# Side-chain substitutions in a minibinder against a CASTOR ACT domain

An exposed β-strand next to a helix poses a double chemical problem: backbone groups need hydrogen-bond partners, while the nonpolar side chains around them need cover from water. Such a site, flanked by aspartates, was presented by the CASTOR ACT domain-containing protein of Intestinibaculum porci.

Target sequence: MNINLIPDLMSVSTIADPSEVDFSQPYTFLSVSKENMTLICPMDYTPEHTILREDGWKGFKFADTLYTCNAGALSTISSVLDEAGIPIIMTSDVNMDYIFLKEEHFTKALYTLEQNGCKITNEMGDTTA

Starting binder, 63 residues: SKKEKYKIFKKRLKQYKKIAKDLEKNNPKTKAELSVGLIYDPDDDDGYPSYPVILLEITFKKN

In silico complex, binder last:
């Protein structure tokens, strides 16, 4: 399974006002819960006014078409990362699935994914070890 | 079409719900929180979201 590494460091933020979000930027996700709005985006595009901001997140993109990342693959990846003790955020739009994790877990995550049959490349298609 | 994208979203949401449930079942220390968001197109200033997104946060209870 091929997974593309997102080159930008990401920010995970809690915000109050979505009007400040630049949705024209890639890798930008906004979720709404009962109490909070959570924004995931590249650090450079994080709005000035955040309630809470956590920088230093790494992103993995499942480089695939609309339907090829099936539930079995996502279930396997989420399970092995959970068993390795790595907290993650999984996101999905209708086209792609993504996994985000803190950079402190990055090396362990790479090893875990590679040991479970994943091939991780950078956004330019180069393989990383 | 909107109807086709909504069907895809519903299927994805069902898959993510199953992942969350299975992870918490298999590891009692795991907390899986699911939420749904929207992607706006700010260049289209009508305020209409482009399509929904799913977010599943998987963390561990501390002790």
């Amino acid at each position: 399974m091929n997974i593309n590494l997102i080159p930008d460091l990401m920010s995970v933020s809690t915000i109050a006002d979505p009007s400040e979000v630049d949705f024209s930027q890639p890798y930008t996700f906004l979720s709404v819960s009962k109490e909070n709005m959570t924004l995931i985006c590249p650090m450079d595009y994080t709005p000035e006014h955040t309630i809470l901001r956590e920088d230093g997140w790494k992103g993995f993109k499942f480089a695939d078409t609309l339907y090829t990342c099936n539930a079995g693959a996502l279930s396997t990846i989420s399970s092995v990362l959970d068993e390795a003790g790595i907290p993650i955020i999984m996101t999905s739009d209708v086209n792609m699935d993504y996994i985000f994790l803190k950079e402190e877990h990055f090396t362990k995550a790479l090893y875990t994914l590679e040991q479970n049959g994943c091939k991780i490349t950078n956004e330019m298609g180069d393989t990383t070890a | 079409s909107k109807k086709e994208k909504y069907k895809i979203f519903k299927k994805r949401l069902k898959q993510y719900k199953k992942i969350a449930k299975d992870l918490e079942k298999n590891n009692p220390k795991t907390k899986a929180e699911l939420s749904v968001g929207l992607i706006y197109d700010p260049d289209d200033d009508d305020g209409y979201p482009s399509y929904p997104v799913i977010l599943l946060e998987i963390t561990f209870k501390k002790n």

The binder began with its helix against a target helix and its second strand paired with target residues 88 to 92. Each step altered the working design, the best so far. Nothing was measured in a laboratory: every structure was computed, and every effect was judged from a prediction model's score for the interface.

## Step 1: Leu38→Asn, Tyr51→His, Leu56→Phe

With Leu38→Asn, Tyr51→His and Leu56→Phe, predicted affinity was far lower, and no reliable binding pose emerged. Binder Leu38 had only grazed the target, whereas Tyr51 had rested on target Asp93 and Val94, and Leu56 on target Met90. No single substitution could be blamed, and all were discarded.

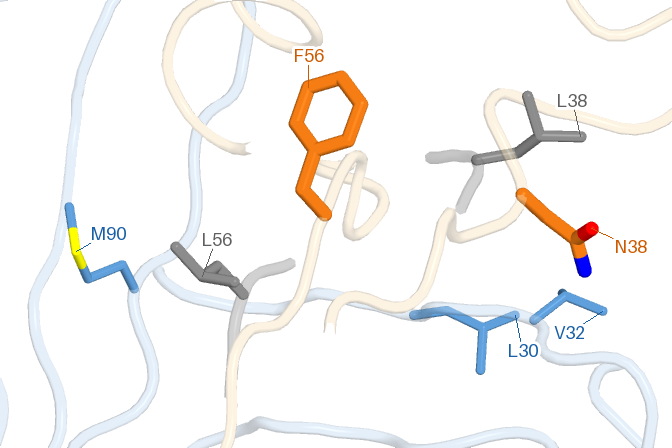
Leu56→Phe and Leu38→Asn overlaid on the earlier pose, with old side chains gray, new ones orange, and target Leu30, Val32 and Met90 blue. Only one of the repeated predictions is pictured each time, with dashes for its possible hydrogen bonds; only those that persist from model to model count as bonds in the text.

## Step 2: Leu23→Tyr

Leu23→Tyr made the modelled interface deteriorate sharply, so leucine stayed. It had fitted against Ser78, Ser79 and Asp82 on the target helix. The long, rigid tyrosine may have lacked room there, though the variant's placement was too uncertain to tell.

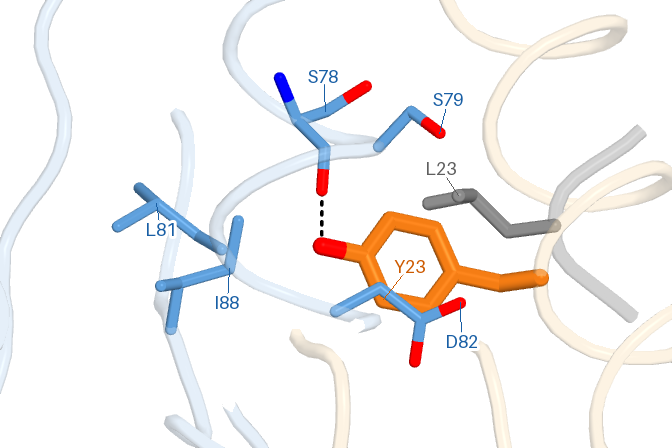
Leu23→Tyr beside target Ser78, Ser79 and Asp82.

## Step 3: Ile58→Val

Ile58→Val left predicted affinity essentially unchanged and was not adopted. One carbon shorter, valine kept the packing and backbone hydrogen bond with target Ile88 but no longer reached target Met90, a contact that appeared dispensable here.

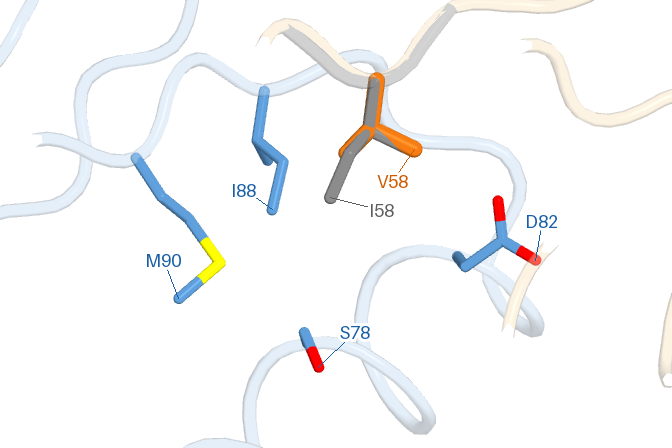
Ile58→Val near target Ile88 and Met90.

## Step 4: Glu57→Gln

Glu57→Gln was equivalent by the score, and glutamate remained. Both side chains lay against target Ile89, suggesting that their shared methylene groups mattered more than the charge.

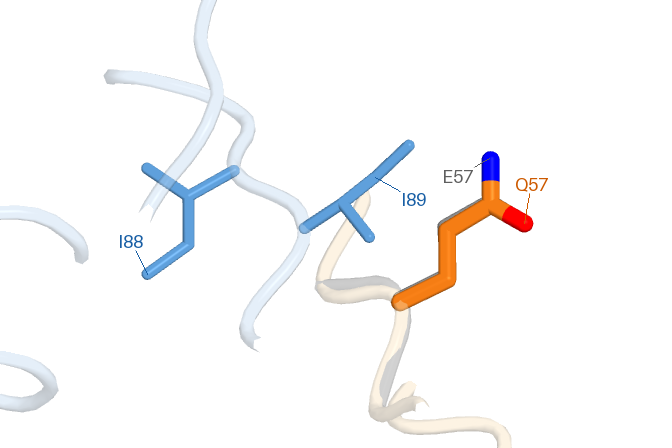
Glu57→Gln beside target Ile88 and Ile89.

## Step 5: Leu56→Ile

Predicted affinity was much lower after Leu56→Ile, which was rejected. The backbone hydrogen bond to target Met90 survived, but side-chain packing on it vanished, as did packing by binder Ile54 and Glu57. Isoleucine branches closer to the backbone than leucine, so shape probably counted beyond hydrophobicity alone.

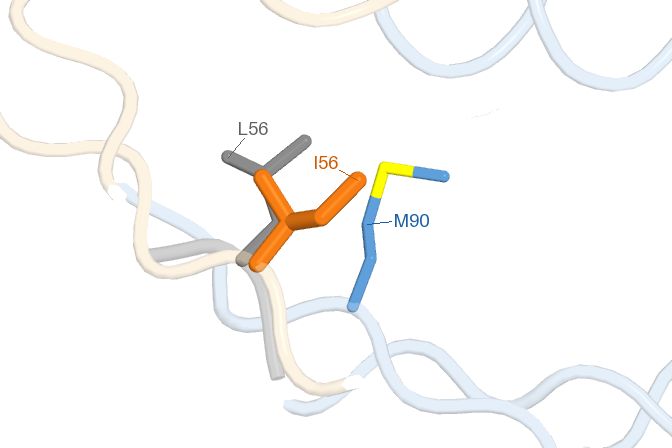
Leu56→Ile next to target Met90.

## Step 6: Leu38→Phe

The modelled interface held steady with Leu38→Phe, and the working design kept leucine. Slight contact with target Phe23 and Leu30 gave way to a backbone hydrogen bond with Leu30, while binder Val53 left target Phe29. The ring itself found no packing on the target.

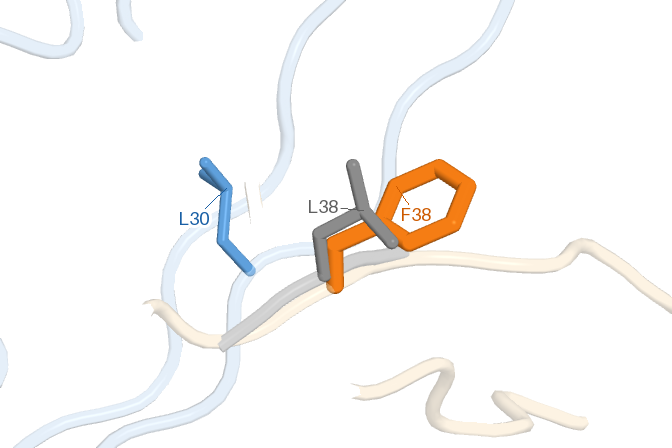
Leu38→Phe near target Leu30.

## Step 7: Arg12→Lys, Val36→Thr, Ile58→Val

The combination of Arg12→Lys, Val36→Thr and Ile58→Val was superior by the score and became the working design. Lysine preserved the salt bridge to target Asp97, exchanged a hydrogen bond to the target Cys69 backbone for one to Ser92, and packed on target Leu66 and Asp97. Binder Thr36, like valine before it, hardly met the target, and Val58 again lost target Met90. Valine 58 alone had been neutral, which hinted at the other two substitutions without separating them.

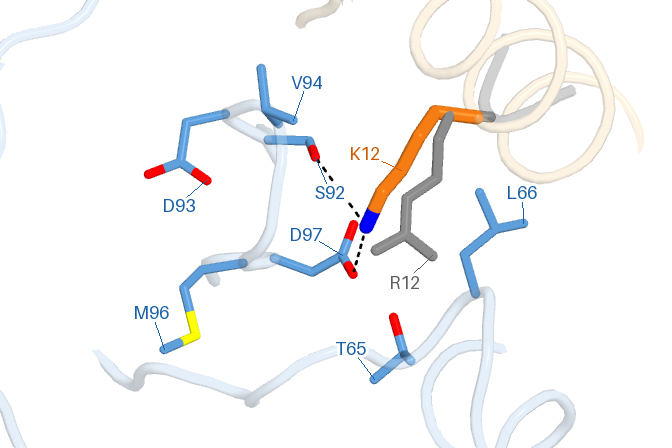
Arg12→Lys among target Leu66, Ser92, Val94 and Asp97.

## Step 8: Ile8→Asn, Tyr16→Glu, Leu55→Lys

Together, Ile8→Asn, Tyr16→Glu and Leu55→Lys gave far lower predicted affinity and no trustworthy pose, so none was kept. Binder Ile8 had covered target Tyr67 and Val94, and Leu55 target Ser31 and Ile89. Binder Tyr16 had packed on target Leu74 and Met90 while hydrogen-bonding to Thr91 and Asp97. Lost nonpolar cover and a carboxylate near Asp97 were plausible causes, but neither was isolated.

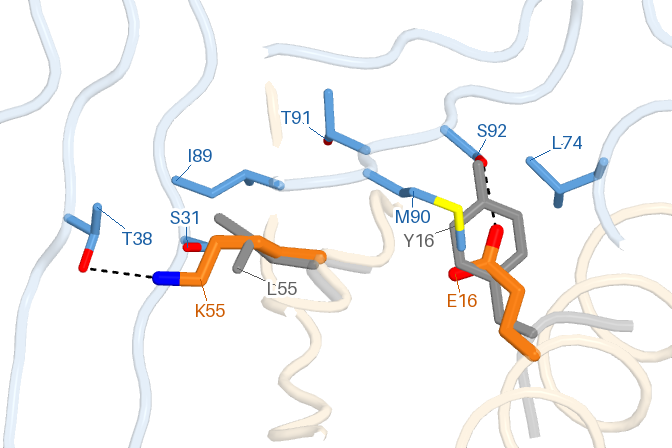
Tyr16→Glu and Leu55→Lys with target Ser31, Leu74, Ile89 and Met90.

## Step 9: Ile39→Leu

Ile39→Leu improved the modelled interface and was carried forward. Isoleucine had merely brushed target Leu30 and Val32, whereas leucine packed on target Phe23 and Leu30. Binder Thr36 also gained a backbone hydrogen bond to target Val32. Moving the branch outward apparently let the first strand settle against this nonpolar patch.

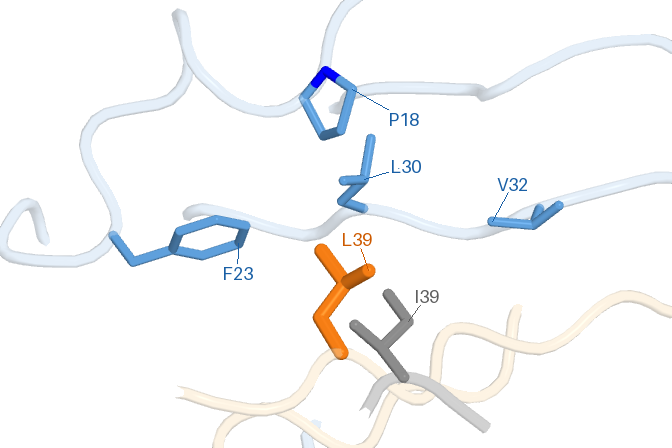
Ile39→Leu beside target Phe23, Leu30 and Val32.

## Step 10: Phe60→Tyr

Phe60→Tyr was inferior by the score and was dropped. The ring still lay on target Asp82, Gly85, Ile86 and Pro87, and tyrosine added hydrogen bonds to Asp82 and the Ile86 backbone, while binder Leu55 lost target Thr91. The new bonds may not have repaid the cost of stripping water from the hydroxyl.

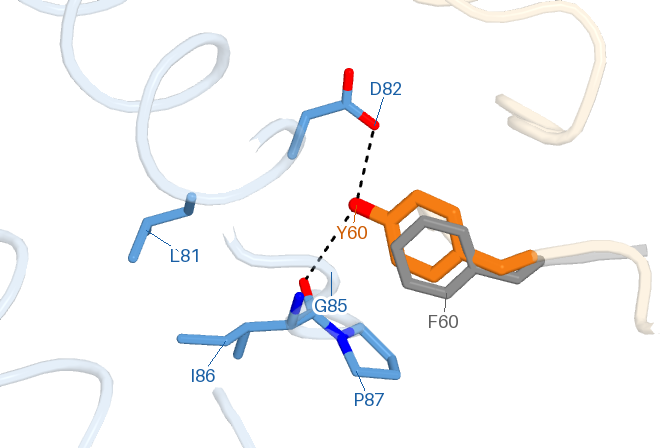
Phe60→Tyr against target Asp82, Gly85, Ile86 and Pro87.

## Step 11: Lys5→Arg

Lys5→Arg made no real difference to predicted affinity, and lysine stayed. Either long, positive side chain leaned on target Val94, and the guanidinium group found no new partner.

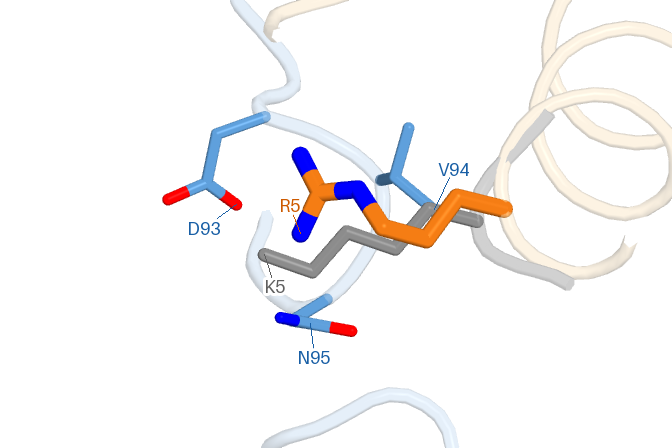
Lys5→Arg near target Asp93, Val94 and Asn95.

## Step 12: Ile8→Tyr

The modelled interface deteriorated with Ile8→Tyr, so isoleucine was retained. Tyrosine kept the contact with target Val94, reached Leu66, and hydrogen-bonded to Asp64 and the Val94 backbone. However, binder Lys12 lost target Val94, and binder Thr36 lost its bond to target Val32. The bulky ring may have shifted the binder.

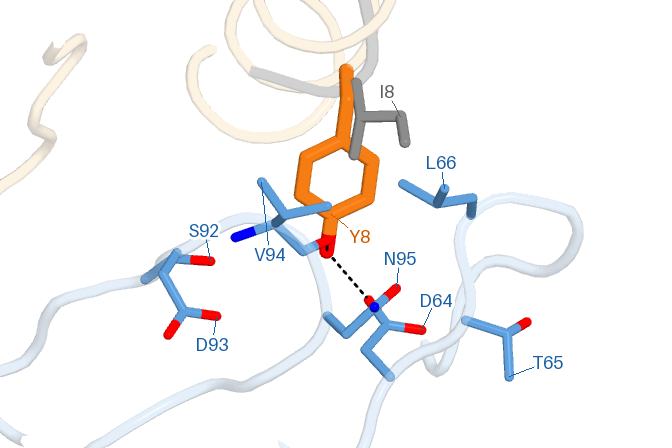
Ile8→Tyr among target Asp64, Leu66 and Val94.

## Step 13: Ile8→Met, Phe9→Thr, Leu39→Phe

Predicted affinity was lower with Ile8→Met, Phe9→Thr and Leu39→Phe, and the set was abandoned. Binder Met8 still touched target Val94, but Thr9 lost that contact. Binder Phe39 left target Phe23 and Leu30 and only skimmed Thr28. Either loss of packing could have contributed.

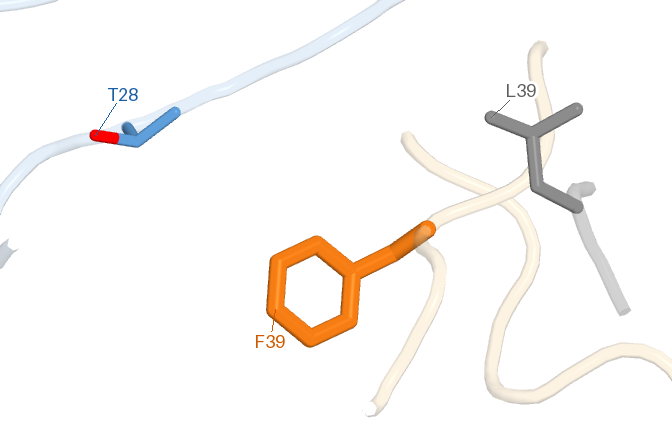
Leu39→Phe near target Thr28, with the old binder overlaid on the new pose.

## Step 14: Leu56→Asn

Leu56→Asn was greatly inferior by the score and went no further. The backbone hydrogen bond and nearly all packing with target Met90 disappeared, and binder Leu55 lost target Ile40 and Ile89. Although close to leucine in shape, asparagine is polar, so this position seemed to need nonpolar character as well as fit.

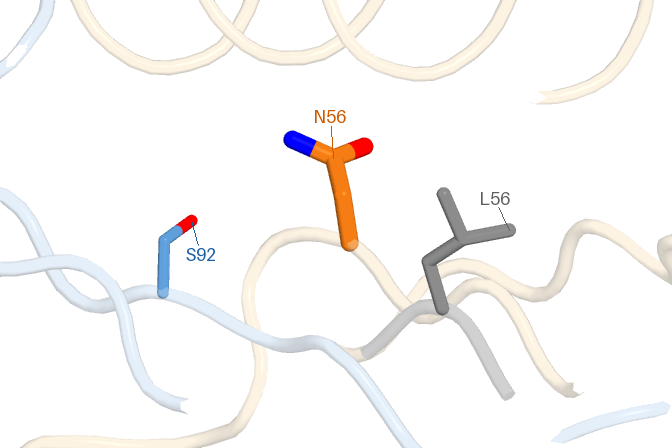
Leu56→Asn near target Ser92, with the old binder overlaid on the new pose.

## Step 15: Val53→Met

Val53→Met lowered predicted affinity and was set aside. Methionine extended valine's contact with target Phe29 to Leu30 and Ser31, but binder Lys12 lost target Val94, and the bond from binder Thr36 to target Val32 broke. The extra length perhaps disturbed the seating of the first strand.

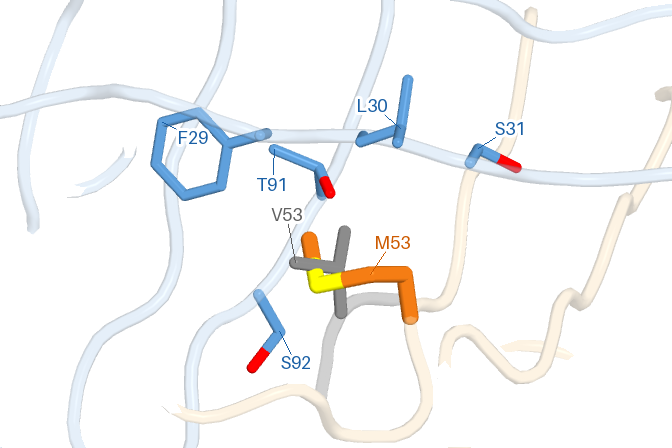
Val53→Met against target Phe29, Leu30 and Ser31.

## Step 16: Pro52→Met

With Pro52→Met the modelled interface improved, giving a new working design. Both residues packed on target Val94, but binder Tyr51 now hydrogen-bonded to the backbone of target Thr28 and Leu30, while binder Leu39 lost Leu30. Removing proline's ring may have freed the backbone to position its neighbour.

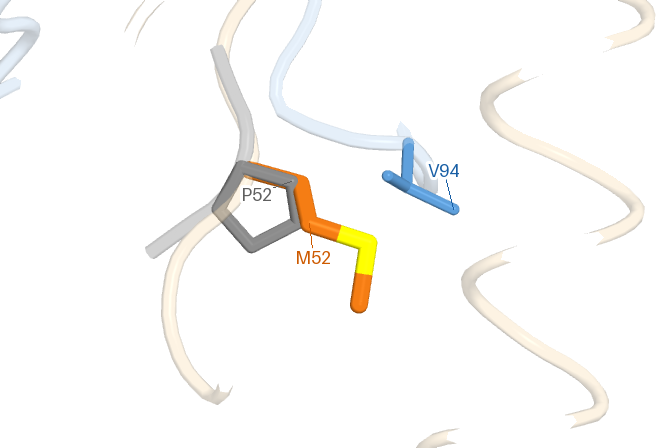
Pro52→Met beside target Val94.

## Step 17: Val58→Ile

Val58→Ile was level by the score, so valine remained. Isoleucine kept the contacts with target Ile88 and recovered packing on target Met90, again suggesting that the extra carbon mattered little.

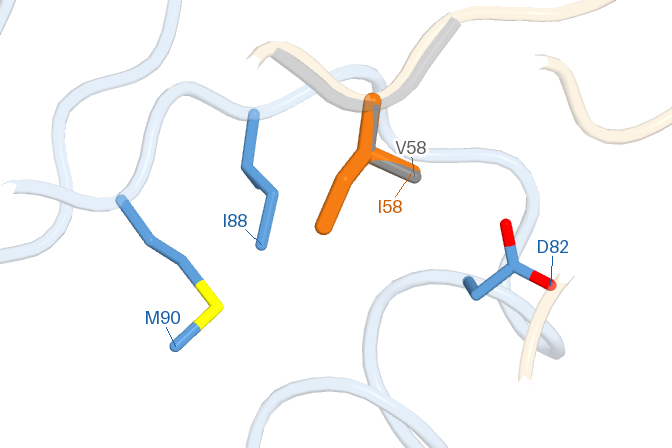
Val58→Ile near target Asp82, Ile88 and Met90.

## Step 18: Ile8→Val, Ile54→Val, Leu56→Met

Predicted affinity stayed about the same with Ile8→Val, Ile54→Val and Leu56→Met, which were not adopted. Binder Val8 still touched target Val94, and Val54 kept its backbone bond to target Ser92 but lost the packing. Binder Met56 preserved both bonding and packing with target Met90, plausibly because methionine, like leucine, is nonpolar and unbranched at the β-carbon.

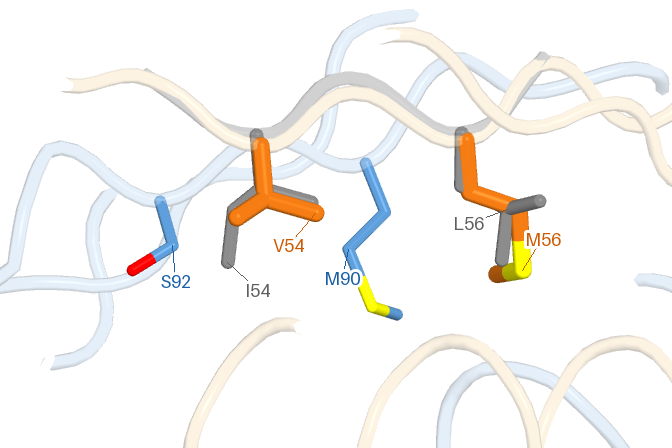
Leu56→Met and Ile54→Val beside target Met90 and Ser92.

## The resulting design

The best design, from step 16, carried Arg12→Lys, Val36→Thr, Ile39→Leu, Pro52→Met and Ile58→Val. Its predicted affinity was far higher than at the start, and its interface was modelled with confidence.

Final binder: SKKEKYKIFKKKLKQYKKIAKDLEKNNPKTKAELSTGLLYDPDDDDGYPSYMVILLEVTFKKN

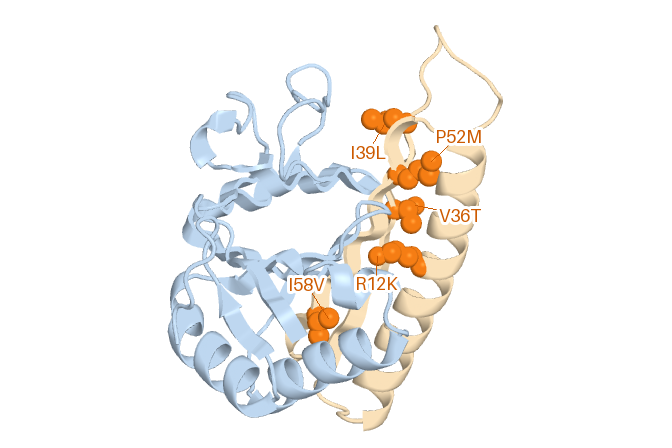
The whole final complex, with the target pale blue, the binder pale orange and side chains that differ from the start as orange spheres.

## What the predictions favoured

The predictions favoured a strand paired through binder positions 54, 56 and 58 with target Ser92, Met90 and Ile88. Position 56 was especially sensitive: leucine suited it and methionine was tolerated in combination, whereas isoleucine and asparagine were strongly disfavoured. Position 58 accepted valine or isoleucine, and 57 glutamate or glutamine. Nearby, the model preferred leucine at 39 against target Phe23, and methionine over proline at 52.

On the binder helix, the favoured design had a compact aliphatic residue at 8 against target Val94, a positive charge at 12 facing target Asp97, and leucine at 23. Binder Tyr16 and Leu55 made broad contacts, although neither was tested alone.

Changes to avoid included tyrosine at 8, 23 or 60 and methionine at 53. Extra bulk or additional hydrogen bonds did not by themselves raise predicted affinity; the model seemed to reward nonpolar side chains shaped to fit without disturbing their neighbours.